Antibody Fv variants against a phage gp6-like head-tail connector protein

Target, the phage gp6-like head-tail connector protein: MTAPVSLTEAKLFLRVEHEAEDGLIQTLIDAARARVEGEVGLCLTSTSPAPLRLAVMMLVMRAYERGDGEMSAAPVEGWIAPYRVVRL

Starting Fv: VH: EVQLVQSGAEVKKPGSSVKVSCKASGGSIIRYLISWVRQAPGQGLEWMGVIFRILRITNYAQKFQGRVTITADESTSTAYMELSSLRSEDTAVYYCARSLLSTESLLSPAYWGQGTLVTVSS VL: NFMLTQPHSVSESPGKTVTISCTRSSGSIGINGVQWYQQRPGSAPTTVIYDNDKRFSGVPDRFSGSIDSSSNSASLTISGLKTEDEADYYCQSSDDKGFDVVFGGGTKLTVL

This is the structural model for those sequences.
Amino acid sequence: MTAPVSLTEAKLFLRVEHEAEDGLIQTLIDAARARVEGEVGLCLTSTSPAPLRLAVMMLVMRAYERGDGEMSAAPVEGWIAPYRVVRL
Amino acid sequence: EVQLVQSGAEVKKPGSSVKVSCKASGGSIIRYLISWVRQAPGQGLEWMGVIFRILRITNYAQKFQGRVTITADESTSTAYMELSSLRSEDTAVYYCARSLLSTESLLSPAYWGQGTLVTVSS
Amino acid sequence: NFMLTQPHSVSESPGKTVTISCTRSSGSIGINGVQWYQQRPGSAPTTVIYDNDKRFSGVPDRFSGSIDSSSNSASLTISGLKTEDEADYYCQSSDDKGFDVVFGGGTKLTVL
């Protein structure tokens, strides 16, 4: 199964040209994916709707640049809300 | 900080195609969500489509679906918009714009290129 | 898919305050963020307001954005009008389901 954001894609976006932080960046990808999946109630893949894949990328960027690993979905709420599965 | 520089004005005949370039200085074009917007003389802004190369995202406005192709070249840090089957109504200034990825808004053009005039006349 | 409706023109005197409206035809205004652009004659647009009410870098604090959920509209308010504010103003937002961008028809501001 292909992830909504790959390690290669994230490193290109973050401008990271070395391998020393691959484990950290992969952990951030996994955390961001889990957060968006938890918010929308759907599994995410490389073919998921573009707003959701972009939301994952944005959360990775924010966590990486701030250095605190925080994964609040609040900054991307407007992007993910339309996809949220309604529970009855 | 990041500047978008577009190719020069073009004059085209009906039925032909035009390809406008948009080069990012100070950064790689593939890192940005790049929109294309046009403006016919005396008219408002009209969104044409978007590319975000890293995530393989390309989306076109329904009006242009089938006539527009938006691409990006990593090696030259340049995005392209190609519009085919040109008509006189396609006479406009064509803009590229980079979106703010740090906002909640998707596809919000923020930093604009200078524009490229495309004139379609017989 | 939706439309954003703006008045065709507004005018006001220097030093006064003007408000430009932007009404969304379907879906809730502001959920996907509303942007405002200024375009002077012969120039590319420049960003004034993003994400409903945030000023773009370098934009004076006399420019402000707001949302009115009851009328399903956004507003750009310019206080202390200057002759240099004479321009076309566009609102912009996107649809609820993703990647379609919509601009308002534009409002010509005349400063008399």

Binder residues are marked HC (heavy chain) or LC (light chain) and numbered sequentially along each chain; unmarked residues are the target's. All structures and outcomes are predictions, with no affinity measurements to support them.

The site is mostly helical and hydrophobic. In CDR-H2, HC F52, HC I54 and HC L55 cover E9, L12, F13, R53, L54 and M57. CDR-H3 reaches from F13 to W79, CDR-L3 meets A50, P51 and Y83, and HC R31 in CDR-H1 hydrogen-bonds to the F13 backbone. Each step edits the running best, initially the starting Fv, and only edits that come out ahead are kept.

Step 1. HC L33V + LC I31Y changes a CDR-H1 leucine that rests on L54 and a CDR-L1 isoleucine that grazes G78. The pair comes out behind in the prediction. The tyrosine lies against G78, while the shorter valine loses L54. Either edit could be responsible.

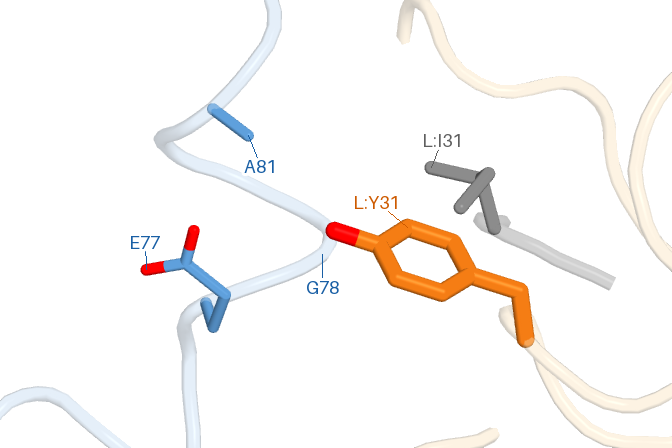
LC I31Y beside E77, G78 and A81, with the old side chain gray, the new one orange and target residues blue. The close-ups each come from a single predicted structure, whose polar contacts are dashed; the description keeps to bonds found in a majority of the models.

Step 2. HC T103V replaces a CDR-H3 threonine in marginal contact with W79. Predicted binding is essentially unchanged. The valine meets M58 and P75, HC L106 gains M58, and LC F99 gains L54, but the added nonpolar contact brings no evident benefit.

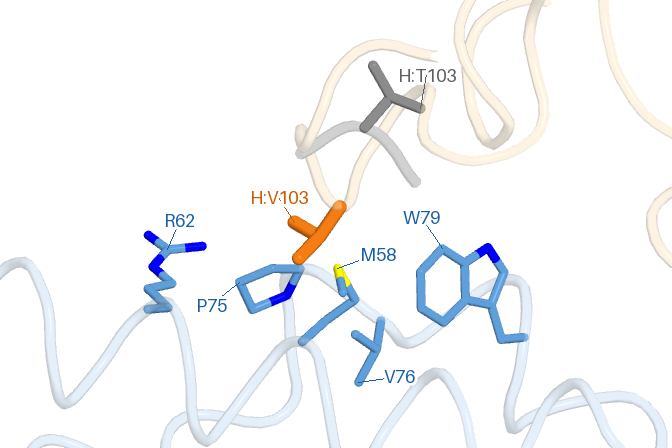
HC T103V with M58, R62, P75, V76 and W79.

Step 3. LC I31V shortens the isoleucine that grazes G78. The variant comes out level with the running best in the prediction. The valine has no stable contact, HC T103 gains a backbone hydrogen bond to W79, and HC L33 loses L54. The isoleucine probably contributes little at this edge.

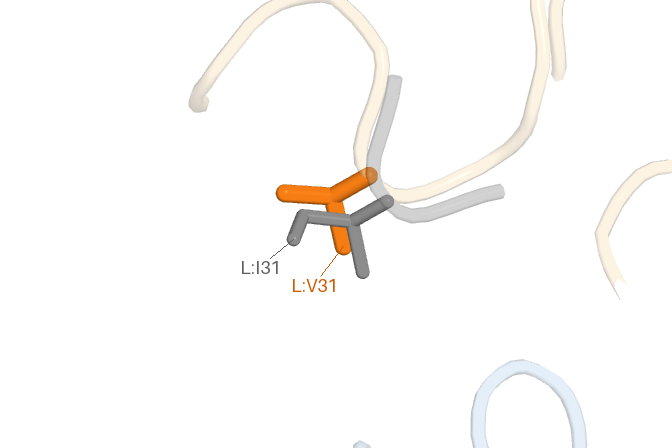
LC I31V, with no target residue near enough to draw.

Step 4. LC D96I replaces a CDR-L3 aspartate that only brushes P82. Predicted binding is greatly improved, and the variant becomes the running best. The isoleucine sits against P51 and W79, HC T103 and HC L106 gain M58, and HC R31 leans on F13. A branched hydrocarbon likely suits this nonpolar patch better than a carboxylate, which is costly to shield from water.

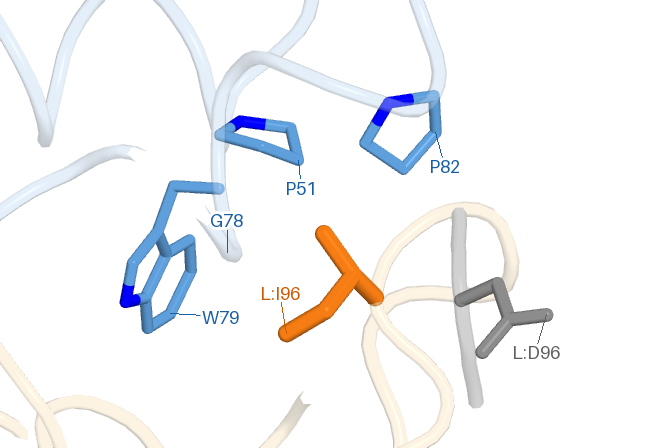
LC D96I with P51, G78, W79 and P82, the old binder overlaid on the new pose.

Step 5. HC L106P alters a CDR-H3 leucine lying against M58 and W79. Predicted binding is reduced. Proline keeps W79 and trades M58 for L54, while HC L55 loses its packing against E9 and R53. The rigid ring may reshape the loop, and a new hydrogen bond from HC R56 to the S46 backbone does not compensate.

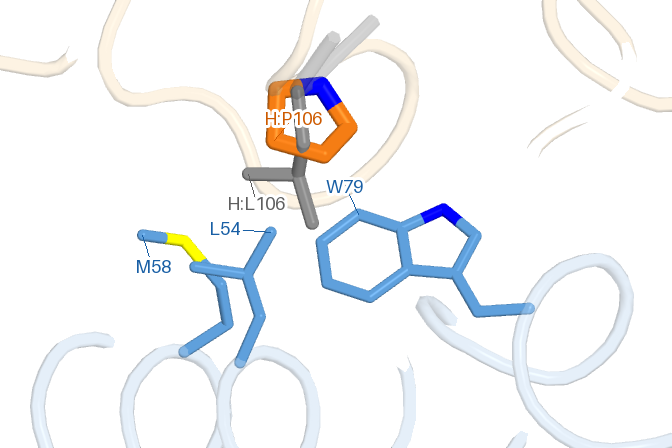
HC L106P with L54, M58 and W79.

Step 6. HC L101Y puts an aromatic ring where a CDR-H3 leucine contacts F13. It comes out behind in the prediction. Tyrosine keeps F13 and adds M58 and M61, but HC R31 stops leaning on F13. The larger side chain may crowd this area despite touching more of it.

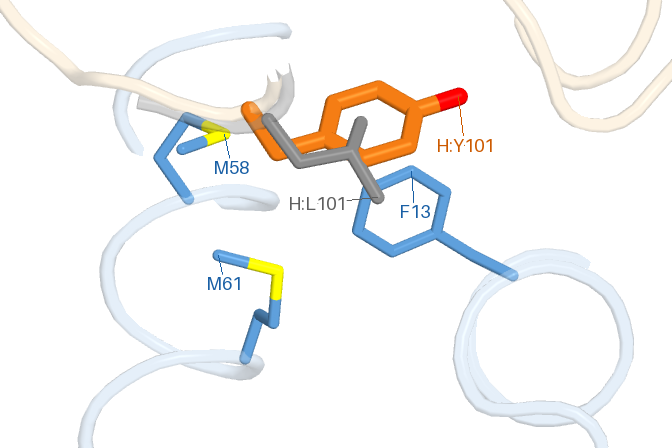
HC L101Y with F13, M58 and M61.

Step 7. HC I54T + HC R56P edits CDR-H2, where the isoleucine covers E9, L12 and F13 and the arginine forms a salt bridge with E9 near the like-charged R53. Together they reduce predicted binding. Threonine retains L12 and F13, proline only skims R53, and HC R31 gains a salt bridge with E65. Losing the packing and charge pairing at E9 is a plausible cause, though the edits' effects cannot be separated.

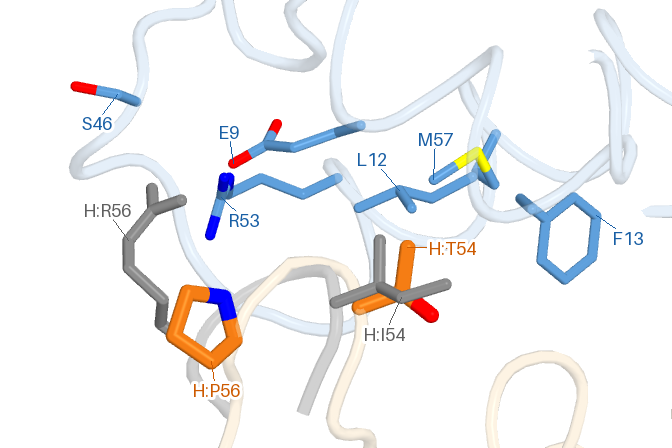
HC I54T + HC R56P with E9, L12, F13 and R53.

Step 8. HC G27S adds a side chain to a CDR-H1 glycine at the fringe of R15. Predicted binding stays about the same. Serine is just as peripheral, which probably explains the tolerance.

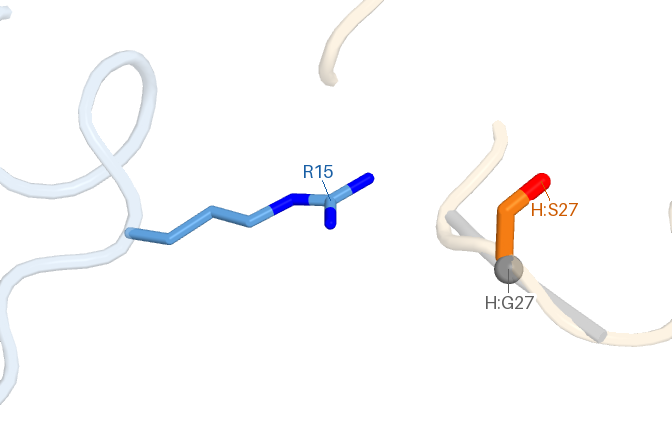
HC G27S beside R15.

Step 9. HC F52V removes the CDR-H2 ring that spans F13 and L54. The variant falls far behind in the prediction. Valine reaches only L54, while HC I54 loses E9 and HC I57 loses L54. The ring appears both to cover F13 and to help seat its loop.

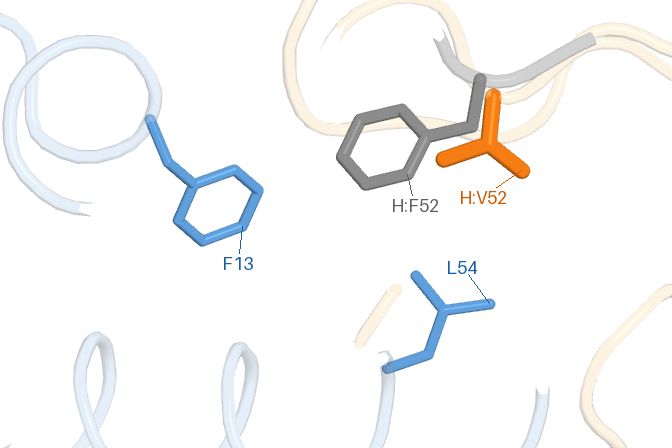
HC F52V with F13 and L54.

Step 10. LC V34A trims a CDR-L1 valine with no persistent target contact. The prediction shows no clear change. Alanine also stays off the target, and LC N32 loses its hydrogen bond to the G78 backbone, suggesting that this bond is worth little.

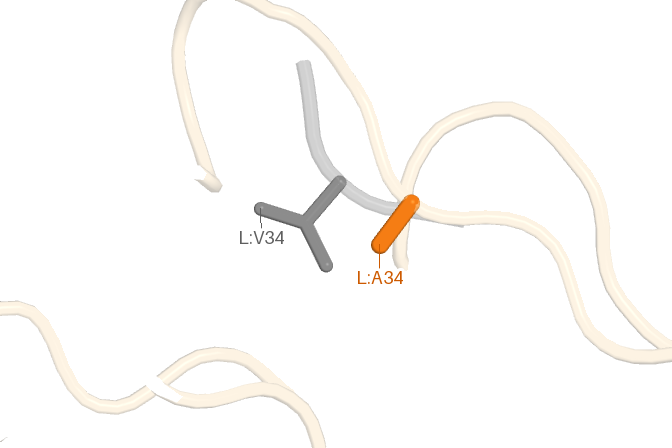
LC V34A, with no target residue in drawing range.

Step 11. LC N32M replaces the CDR-L1 asparagine that hydrogen-bonds to the G78 backbone. It comes out ahead in the prediction and joins LC D96I in the running best. Methionine lies along G78 and W79. Flexible nonpolar contact with the tryptophan apparently outweighs the lost polar bond.

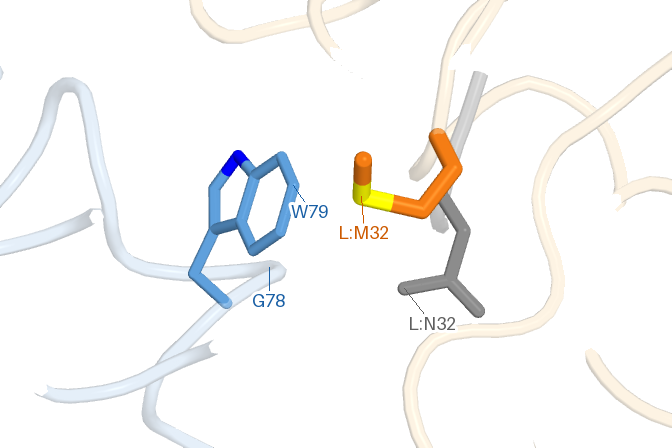
LC N32M with G78 and W79.

Step 12. HC I54M exchanges the isoleucine over E9, L12 and F13 for an unbranched side chain. Predicted binding is sharply reduced. Methionine misses E9, as threonine does in step 7; HC L55 also loses L54 and M57, and HC L33 loses L54. Isoleucine's particular shape seems to keep CDR-H2 seated.

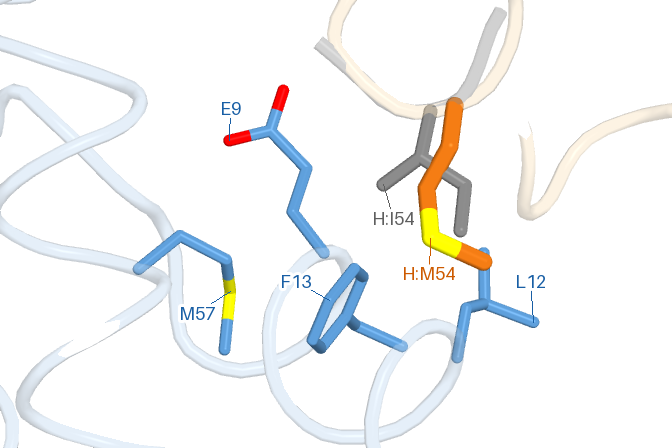
HC I54M with E9, L12, F13 and M57.

Step 13. HC L107V shortens a CDR-H3 leucine in faint contact with W79. The variant comes out behind in the prediction. Valine makes no lasting target contact, and HC R31 no longer leans on F13. The leucine may matter mainly as support for its loop.

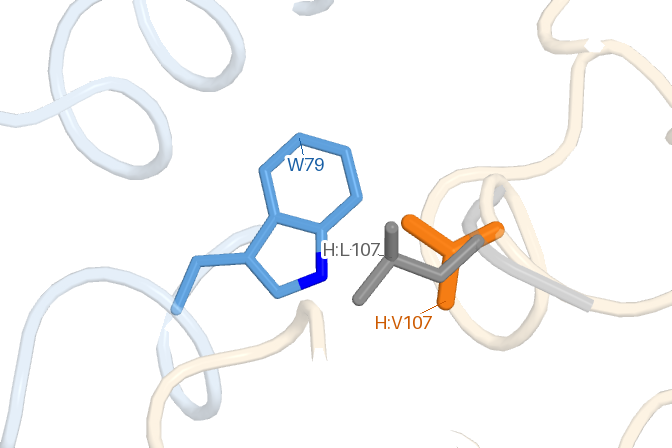
HC L107V beside W79.

Step 14. HC F52W enlarges the ring that spans F13 and L54. Predicted binding is greatly reduced. Tryptophan keeps both and adds M57, while HC L33 loses L54. Taken with step 9, this suggests a space closely fitted to phenylalanine.

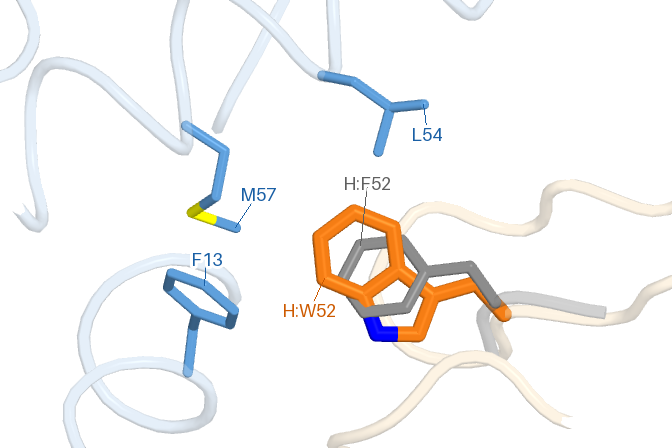
HC F52W with F13, L54 and M57.

Step 15. HC L107Y substitutes an aromatic residue for the leucine bordering W79. It comes out far behind in the prediction. Tyrosine reaches L54, but HC L106 loses M58, HC T103 loses its hydrogen bond to the P75 backbone, and HC R31 stops leaning on F13. As with valine, a change of shape here probably disturbs CDR-H3.

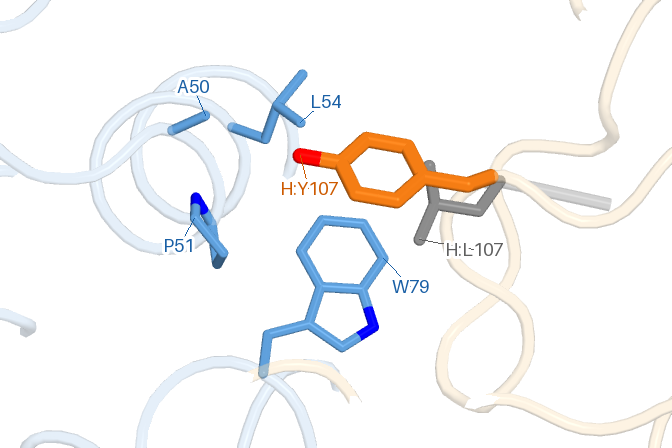
HC L107Y with A50, P51, L54 and W79.

Step 16. HC L55E + HC L106V changes two leucines: the first contacts E9, R53, L54 and M57, and the second L54, M58 and W79. Predicted binding is strongly reduced. Glutamate keeps M57 and the backbone hydrogen bond to R53, and adds a salt bridge with R53, but sits near the negative E9. Valine retains only W79. Charge repulsion and lost hydrophobic contact could both contribute.

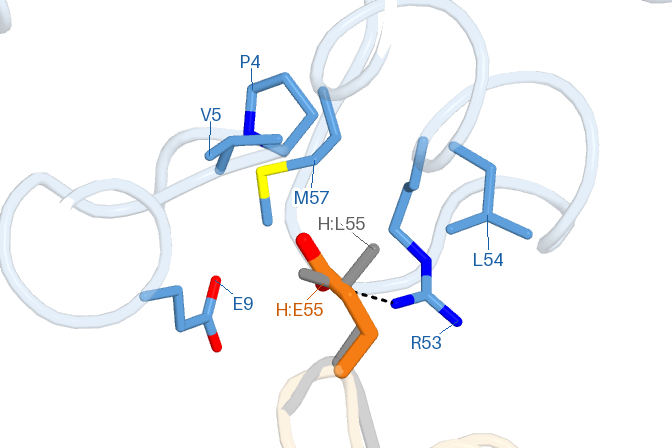
HC L55E with E9, R53, L54 and M57.

Step 17. HC L100D + LC S94T alters CDR-H3 and CDR-L3 residues that have no stable contact with the target. Predicted binding is improved, and both edits enter the running best. Neither new residue engages the target, but HC L101 gains L54, M57 and W79, while HC R31, HC L33 and HC T103 lose some packing. An indirect shift of the loops is plausible, and neither edit can be credited alone.

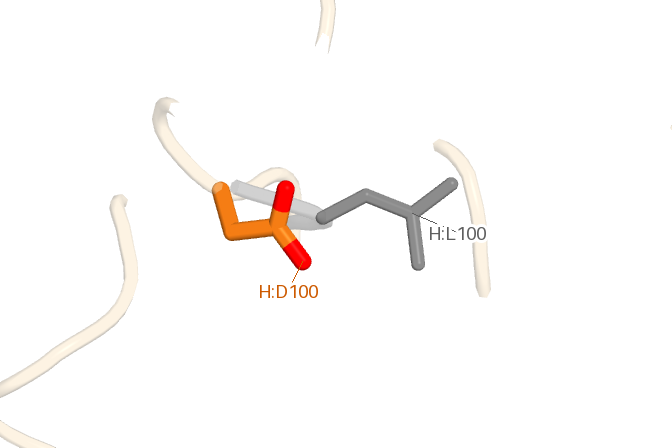
HC L100D, with no target residue close enough to show.

Step 18. HC P109A replaces a CDR-H3 proline that does not consistently touch the target. The variant lands far behind in the prediction. Alanine is equally uninvolved, yet HC L101 loses L54 and HC E104 loses P75. Proline's restricted backbone likely holds the loop in position.

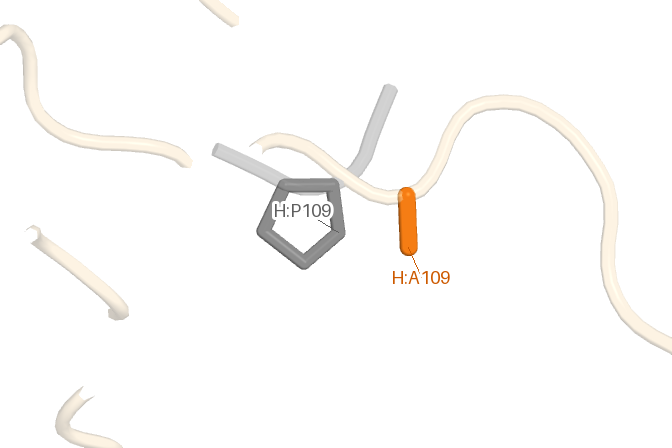
HC P109A, with no target residue near enough to appear.

The best design overall is that of step 17, carrying HC L100D + LC N32M + LC S94T + LC D96I. It comes out far ahead of the start in the prediction, with a confidently modelled interface.

Final Fv: VH: EVQLVQSGAEVKKPGSSVKVSCKASGGSIIRYLISWVRQAPGQGLEWMGVIFRILRITNYAQKFQGRVTITADESTSTAYMELSSLRSEDTAVYYCARSDLSTESLLSPAYWGQGTLVTVSS VL: NFMLTQPHSVSESPGKTVTISCTRSSGSIGIMGVQWYQQRPGSAPTTVIYDNDKRFSGVPDRFSGSIDSSSNSASLTISGLKTEDEADYYCQSTDIKGFDVVFGGGTKLTVL

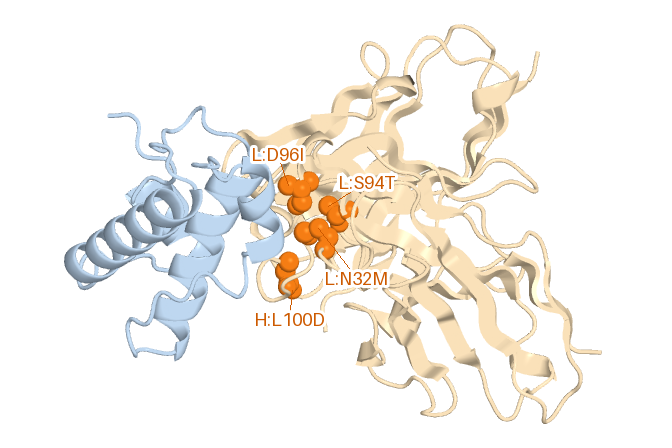
The final complex, with the target pale blue, the binder pale orange and side chains that differ from the start as orange spheres.

Against this target, the predictions favor closely fitted hydrophobic side chains on two adjoining patches. Around F13, L54 and M57, they favor phenylalanine at HC 52, isoleucine at HC 54 and leucine at HC 101, alongside HC L55, which is edited only in a pair. Around P51, G78, W79 and P82, they favor leucine at HC 106 and nonpolar residues in place of charged or polar ones: isoleucine at LC 96 above all, then methionine at LC 32.

The predictions also favor keeping HC L107 and HC P109, which seem to support CDR-H3 with little or no target contact. They disfavor a smaller residue at HC 52 or HC 107, methionine at HC 54, proline at HC 106, and larger aromatics at HC 52, HC 101 or HC 107, even where these touch more of the target.